# Substitutions in a minibinder against a Polaromonas beta barrel protein

The target is the transferrin-binding protein B C-lobe/N-lobe beta barrel domain-containing protein from Polaromonas sp.

Target sequence, possibly a single domain: MNIRQSTTKSLASIAIALTTLMLTACGGGDDAATTDAATTSGTGTPTTPSTAASLYGGTYTGNVSKSVGSFFGTNTYSGPMSVTIVRDVTGNYTVSGNWNVTRSDAFNSPISSTSDILTGTVSSAGAFSATGNINVRSMSGTVDAATGKITGTYTYAGAAGDFTGDFSATK

Starting minibinder: MEDDLEHVLKLAKQGKYTRSQIKIILKPILAYLRKYGREDEEVFRFASELYDYIEKYPYKSDLSDKEINEKLAKVIEMLLN

In silico complex, binder last:
């Protein structure tokens, strides 16, 4: 039996861009910075939740495709991902979203579709982590505030076993 | 594997496969049955005969494409019990 797994050769190239541009670029677009001067400083009041006004906040979208071996040949797992990051009232970043994956046979006929609900967090340093409620075992990566991009890796429960791959999403 | 078999059964019952695709589907079935010593079973005979028929008549024949899909469905049903 053909139990051949497609392993992505993803030595995802480590970006050698050591540019400090993000500090200089960050200063240029702060039209939302004028909002709540009324936020009192003496109480440690949490910031207002926002999808657009925070460092990592926003809705990021991407598409993922991975081909793996199955009994009748290659299956392709593909579909769109959407992730919304919100800074909550305690200052923490929460992740909610979905990943719609269609598994197709070697003739491109759909076998099944699954819509995982994604939940997770982003650290203050931009470390992204999420899980799905059906097949997405884990996702981890980095949110780059300067580019508005999440990149990382995932583990997914395929019909013939778990597999890993790379993902990216942009706002 | 059973999820893959059910998918093929569904499409075969709908007449969706070309003769070329049915040959591609039959190859791993025949290899599986050989690997596990099941060449003396009725399902192996049905799958082999269907494969040989399509090799002889890859495009058109006295059996319609619908009938050939029904024969594939029969092979899959025998595998699923």
């Amino acid at each position: 039996m053909n139990i051949r797994q497609s392993t992505t050769k993803s030595l995802a190239s480590i970006a050698i861009a050591l540019t400090t541009l993000m500090l200089t670029a960050c200063g240029g677009g702060d039209d939302a910075a004028t909002t709540d001067a009324a936020t009192t400083s003496g109480t440690g009041t949490p910031t207002t939740p926002s999808t657009a006004a925070s460092l990592y906040g926003g809705t990021y979208t991407g598409n993922v495709s991975k081909s793996v071996g199955s009994f009748f040949g290659t299956n392709t797992y593909s579909g769109p991902m959407s992730v919304t990051i919100v800074r909550d009232v305690t200052g923490n970043y929460t992740v909610s979203g979905n990943w719609n994956v269609t598994r197709s046979d070697a003739f491109n006929s759909p076998i099944s579709s699954t819509s995982d609900i994604l939940t997770g967090t982003v650290s203050s340093a931009g470390a992204f982590s999420a899980t799905g409620n059906i097949n997405v075992r884990s996702m981890s990566g980095t949110v780059d505030a300067a580019t508005g991009k999440i990149t990382g890796t995932y583990t997914y429960a395929g019909a013939a076993g778990d597999f890993t791959g790379d993902f990216s999403a942009t706002k | 594997m059973e999820d893959d078999l059910e998918h093929v059964l569904k499409l075969a019952k709908q007449g969706k496969y070309t003769r070329s695709q049915i040959k591609i589907i039959l190859k791993p079935i025949l290899a599986y049955l050989r690997k596990y010593g099941r060449e003396d079973e009725e399902v192996f005979r049905f799958a082999s005969e269907l494969y040989d028929y399509i090799e002889k008549y890859p495009y058109k024949s006295d059996l319609s494409d619908k009938e050939i899909n029904e024969k594939l469905a029969k092979v899959i049903e025998m595998l699923l019990n």

All structures and binding effects here are computed, and none was measured experimentally.

## Gln21His

With Gln21His, the binder is predicted to hold the target less tightly than the starting design, which stays the incumbent. Binder Gln21, in helix 2, rests against target Phe107. Histidine keeps that contact, and binder His7 even picks up target Ser109, so the contacts don't explain the loss.

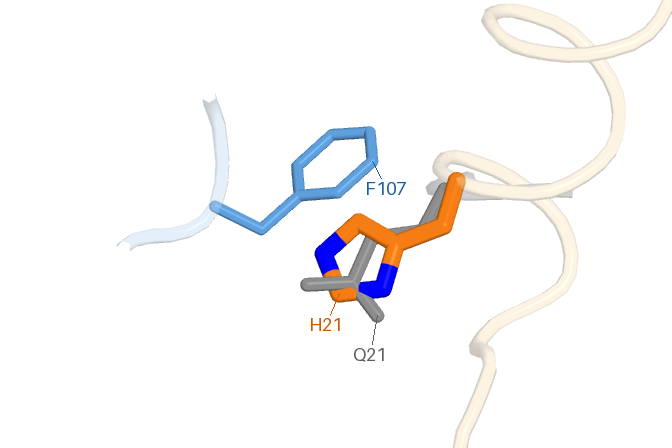
Gln21His beside target Phe107, with the old side chain gray, the new one orange and the target blue. Throughout, dashed lines are the polar contacts of just the one model drawn; the text follows the consensus of the predictions, so the two can differ.

## Pro28Arg

Carrying Pro28Arg, the binder has weaker predicted binding than the incumbent. This helix 2 proline lies against both Phe71 and Phe72 in a target loop, while arginine keeps only Phe72. Binder Asp4 gains a contact with Phe71, but that apparently cannot replace the fit of a compact, nonpolar ring against the aromatic pair.

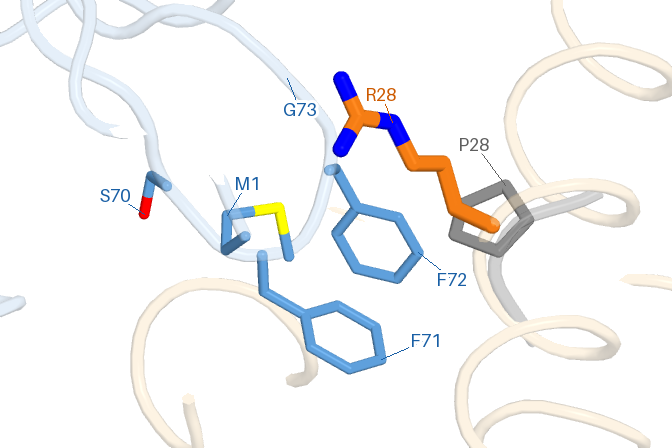
Pro28Arg with nearby target residues, including Ser70, Phe71, Phe72 and Gly73.

## His7Tyr

Following His7Tyr, the modelled complex shows severely impaired binding. Binder His7, in helix 1, hydrogen bonds to target Asp105 and nestles against it and Ile111. The tyrosine candidate cannot be placed reliably on the target. A reasonable inference is that the longer ring cannot reproduce histidine's hydrogen bond in the same space.

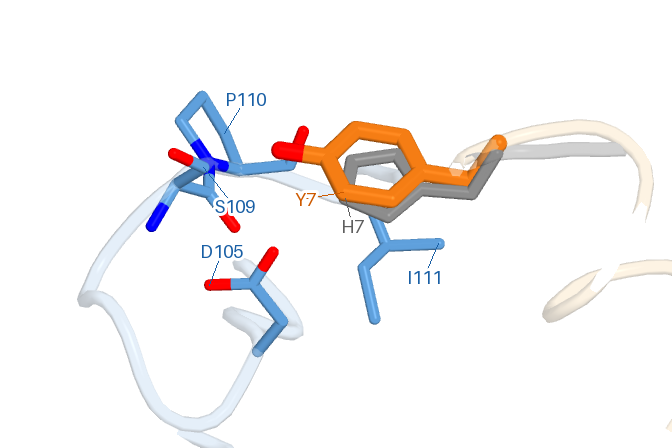
His7Tyr laid onto the incumbent's pose, near target Asp105, Ser109, Pro110 and Ile111.

## Asp4Asn

Predicted affinity after Asp4Asn stands below the incumbent's. In helix 1, binder Asp4 hydrogen bonds to target Ser70, touches Phe72 and forms a salt bridge with Arg103. Asparagine keeps the same partners but offers Arg103 only a neutral hydrogen bond. Since the shape hardly changes, this polar patch probably prefers a negatively charged group.

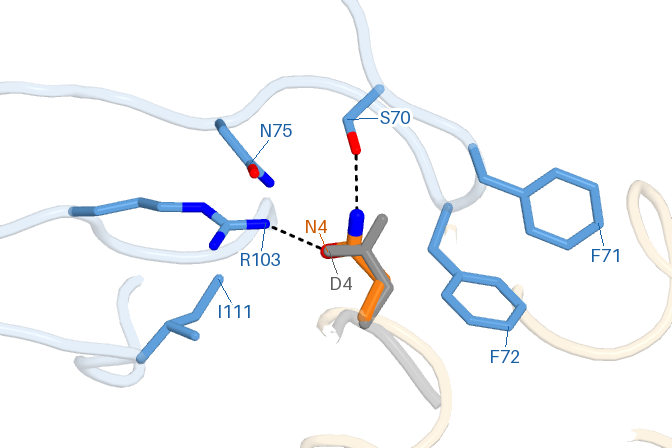
Asp4Asn among target residues including Ser70, Phe72, Asn75 and Arg103.

## Lys60Glu

The computed effect of Lys60Glu on binding is about neutral, so it is not kept. Neither side chain makes a lasting target contact from this binder loop, which may be why even a charge reversal matters so little.

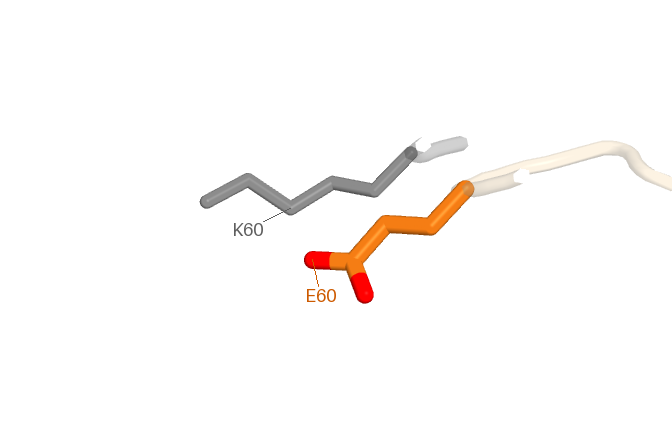
Lys60Glu, with no target residue close enough to draw.

## Ala12Val

With Ala12Val, the binder is expected to bind about as tightly as the incumbent, which stays. This helix 1 position has no consistent target contact with either residue. Binder Asp4 gains packing against target Phe71, without any evident benefit.

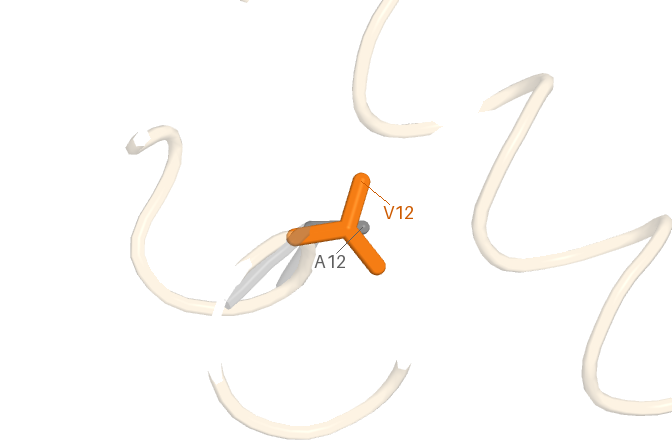
Ala12Val, with the old binder laid onto the new pose and no target residue in drawing range.

## Tyr17Phe

Carrying Tyr17Phe, the binder is greatly impaired in predicted binding relative to the incumbent. Tyr17 leans on target Phe107 from a binder loop, and the candidate has no trustworthy bound arrangement. Phenylalanine keeps the ring, so that packing alone doesn't explain the result. The missing hydroxyl may help organize the binder's loop, but that is conjecture.

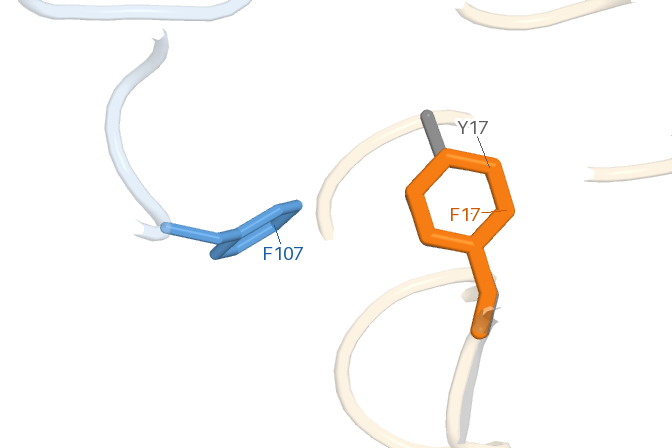
Tyr17Phe laid onto the incumbent's pose beside target Phe107.

## Gln21Val

Following Gln21Val, the complex shows much poorer computed binding than the incumbent. Glutamine's contact with target Phe107 gives way to an uncertain placement of the whole binder. Valine is shorter, nonpolar and less comfortable in a helix, and any of these could contribute.

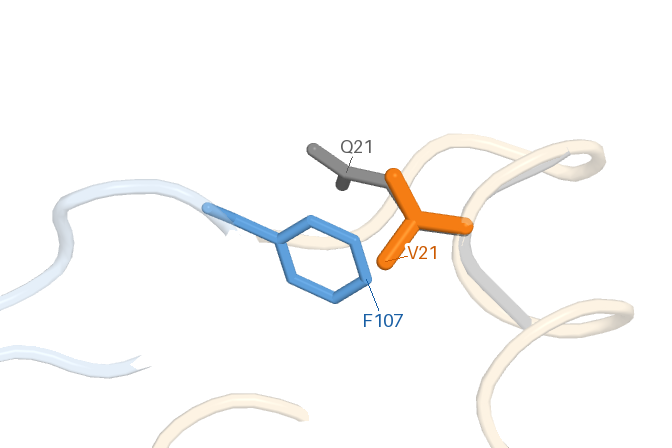
Gln21Val superimposed on the incumbent's pose, with target Phe107.

## Ile25Glu

Modelled affinity after Ile25Glu falls far below the incumbent's. Binder Ile25, in helix 2, spans target Phe72 and Phe107, and with glutamate no dependable complex emerges. The likely problem is the cost of stripping water from a carboxylate to bury it between aromatic rings.

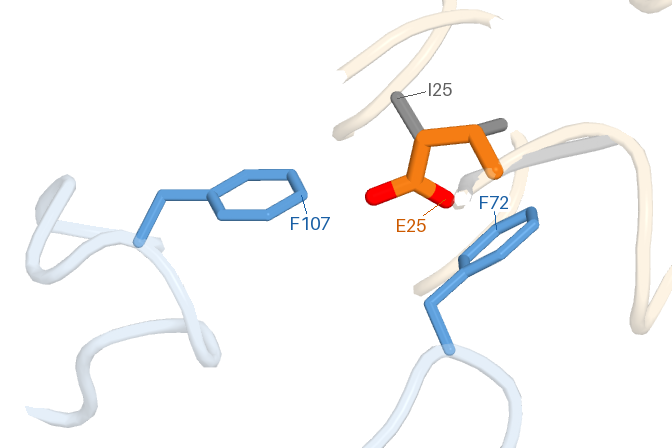
Ile25Glu laid onto the incumbent's pose, with target Phe72 and Phe107.

## Gln21Leu

The predicted effect of Gln21Leu, judged against the incumbent, is a large reduction in binding. Where glutamine meets target Phe107, leucine leaves the docking unresolved. Leucine suits helices and is close to glutamine in size, so the loss of the polar amide looks like a better shared explanation for leucine and valine than helix preference.

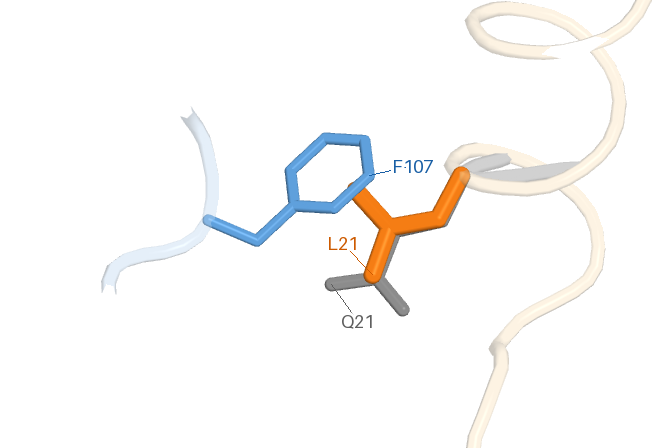
Gln21Leu overlaid on the incumbent's pose next to target Phe107.

## Phe46Leu

With Phe46Leu, the binder is predicted to bind more tightly, and this candidate becomes the incumbent. Position 46 is in binder helix 3, and neither residue steadily touches the target, so direct contacts don't account for the gain. The smaller side chain might let the binder's helices settle more favorably.

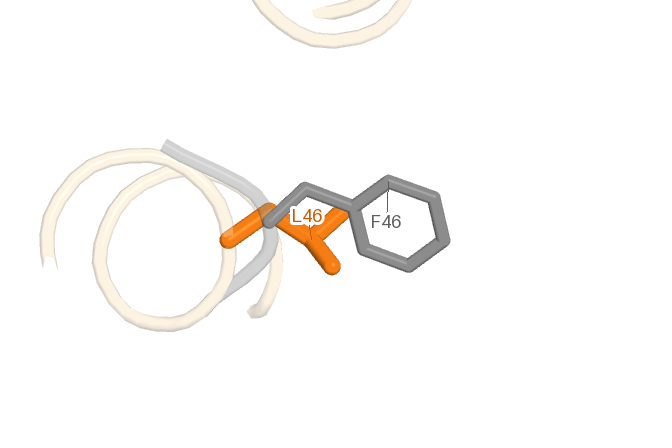
Phe46Leu, with no target residue near enough to show.

## Asp4Glu

Carrying Asp4Glu, the binder improves on the incumbent's predicted binding, so Asp4Glu+Phe46Leu goes forward. In the Phe46Leu design, binder Asp4 hydrogen bonds to target Ser70 and the Phe71 backbone, touches Phe72 and pairs with Arg103. Glutamate gives up the Arg103 salt bridge, keeps the rest and adds a hydrogen bond to target Asn75.

This refines the lesson of Asp4Asn, since both substitutions lose the salt bridge yet go opposite ways. What seems to count is a carboxylate as a strong hydrogen bond acceptor, ideally with the reach to meet Asn75.

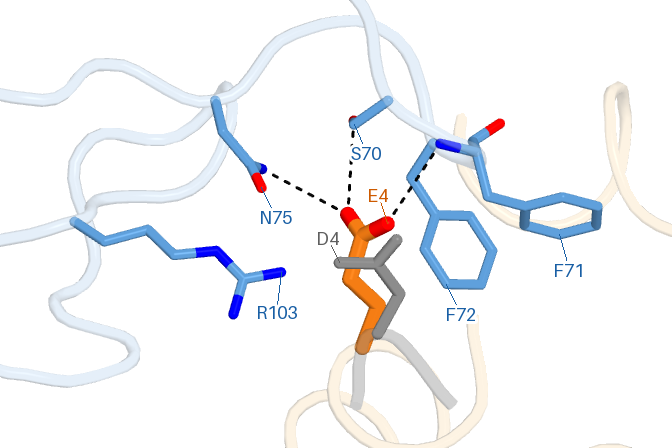
Asp4Glu with target Ser70, Phe71, Phe72, Asn75 and Arg103.

## Pro28Ser

Following Pro28Ser, the modelled complex shows weaker binding than the new incumbent. Serine retains target Phe72 but loses Phe71, and neighboring binder Ile29 loses Phe71 too. A small residue thus drops the same contact as the large arginine, which suggests that proline's particular shape matters more than size.

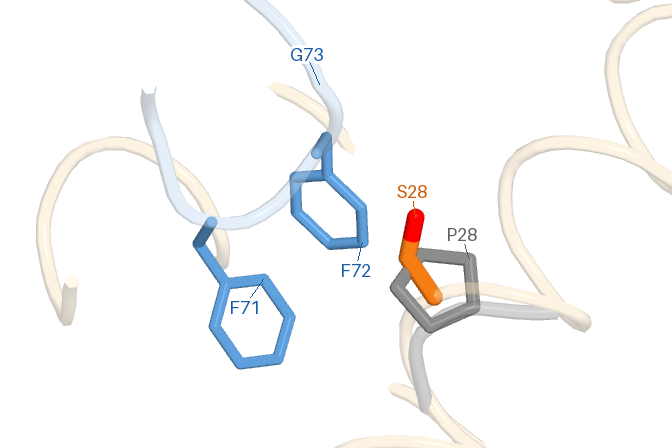
Pro28Ser beside target Phe71, Phe72 and Gly73.

## Asp3Tyr

Computed affinity after Asp3Tyr stands far below that of the incumbent. Binder Asp3, in helix 1, forms a salt bridge with target Arg103, which tyrosine only grazes. Binder Glu4 also loses its hydrogen bond to target Asn75, and binder His7 its contact with target Ser109. The charge pair plausibly positions this whole stretch of helix.

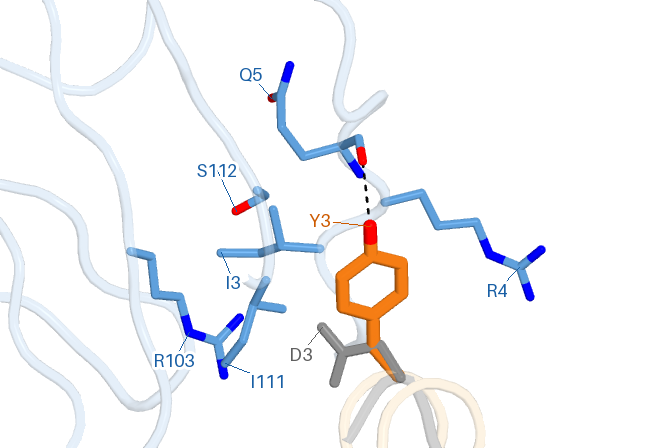
Asp3Tyr, with the old binder laid onto the new pose, near target residues including Arg103, Ile111 and Ser112.

## Tyr59Asn

The effect of Tyr59Asn on predicted binding is roughly neutral, and the incumbent stays. As at neighboring position 60, neither the old nor the new residue in this binder loop engages the target persistently, which probably explains the tolerance.

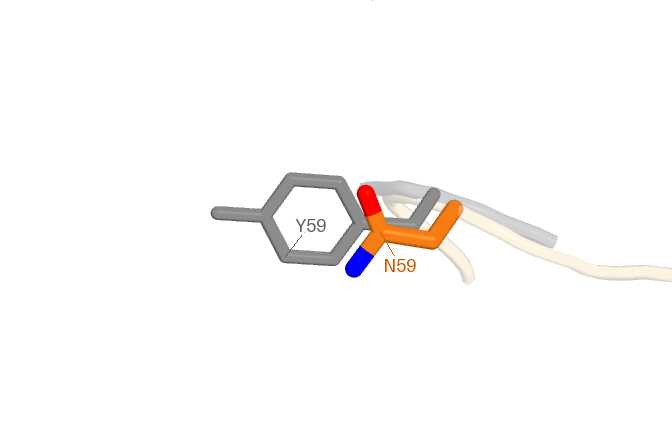
Tyr59Asn, with no target residue within drawing distance.

## Gln21Tyr

With Gln21Tyr, the binder is expected to bind far less tightly than the incumbent. An aromatic ring could in principle stack on target Phe107, glutamine's partner, but no convincing binding mode appears. Together with histidine, valine and leucine, this suggests that the site favors a slim, flexible side chain with a polar tip.

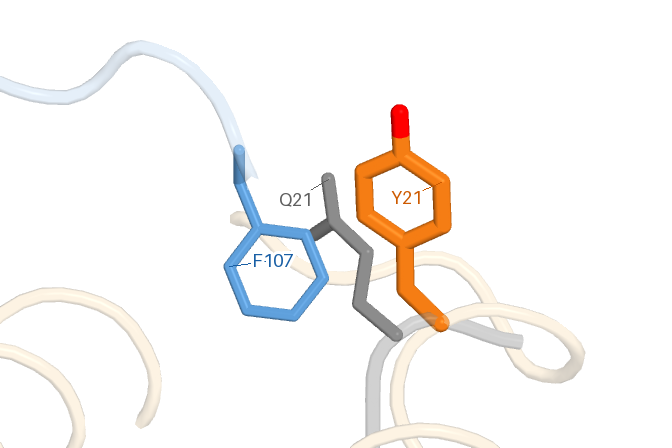
Gln21Tyr with target Phe107.

## Pro28Met

Carrying Pro28Met, the binder is weaker in modelled binding than the incumbent. Methionine touches target Phe72 and Gly73 in place of proline's Phe71 and Phe72. The binder shifts on the target, and its Ile29 also parts from Phe71. Hydrophobicity alone seems insufficient, as every replacement tried for Pro28 gives up Phe71.

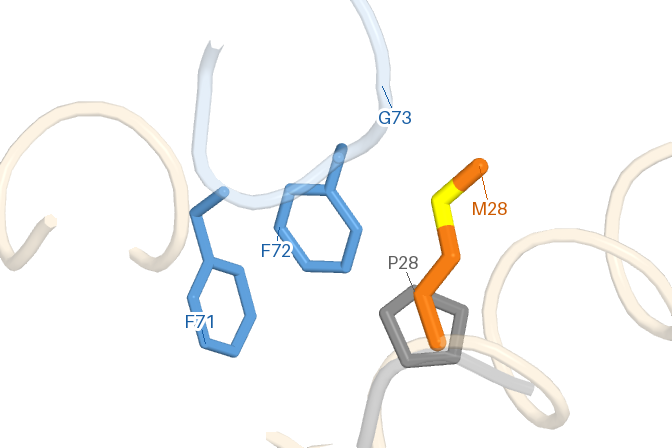
Pro28Met beside target Phe71, Phe72 and Gly73.

## Asp4Glu+Phe46Leu and what the target wants

The best design overall is Asp4Glu+Phe46Leu, with far better predicted binding than the start and a confidently modelled interface.

Final sequence: MEDELEHVLKLAKQGKYTRSQIKIILKPILAYLRKYGREDEEVFRLASELYDYIEKYPYKSDLSDKEINEKLAKVIEMLLN

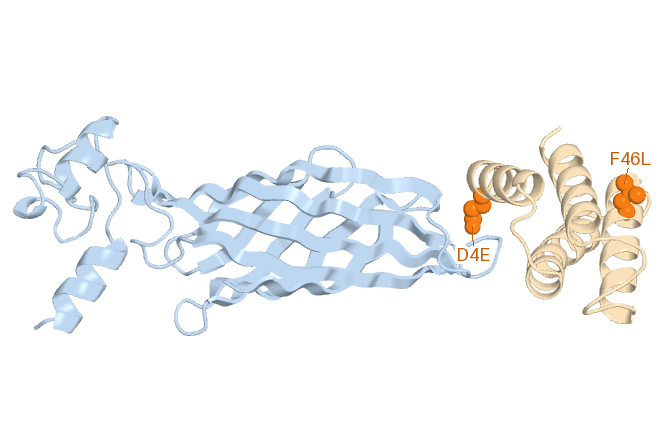
The whole final complex, with the target pale blue, the binder pale orange and the Asp4Glu+Phe46Leu side chains as orange spheres.

The predictions favor a binder that covers the target's loop phenylalanines with closely fitting, mostly nonpolar side chains. Binder Met1 and Tyr32 meet target Phe71, Leu5 and Val8 meet Phe72, and Pro28 and Ile29 touch both. Binder Tyr17, Gln21 and Ile24 gather around target Phe107, with Ile25 bridging to Phe72. Of these positions, only 17, 21, 25 and 28 are probed, and they favor tyrosine, glutamine, isoleucine and proline respectively over the alternatives tried.

On helix 1, the predictions favor specific polar partners: aspartate at 3 for target Arg103, glutamate at 4 for target Ser70, Asn75 and the Phe71 backbone, and histidine at 7 for target Asp105. Away from the interface, leucine is preferred to phenylalanine at binder position 46 for reasons the contacts don't reveal, while the substitutions at 12, 59 and 60 make little difference.

They disfavor removing the binder's acids at 3 and 4, putting a charge at 25, and replacing Pro28 at the expense of target Phe71. They also warn against trading Gln21 for a greasy or aromatic residue, enlarging His7 to tyrosine, or treating the Tyr17 hydroxyl as expendable.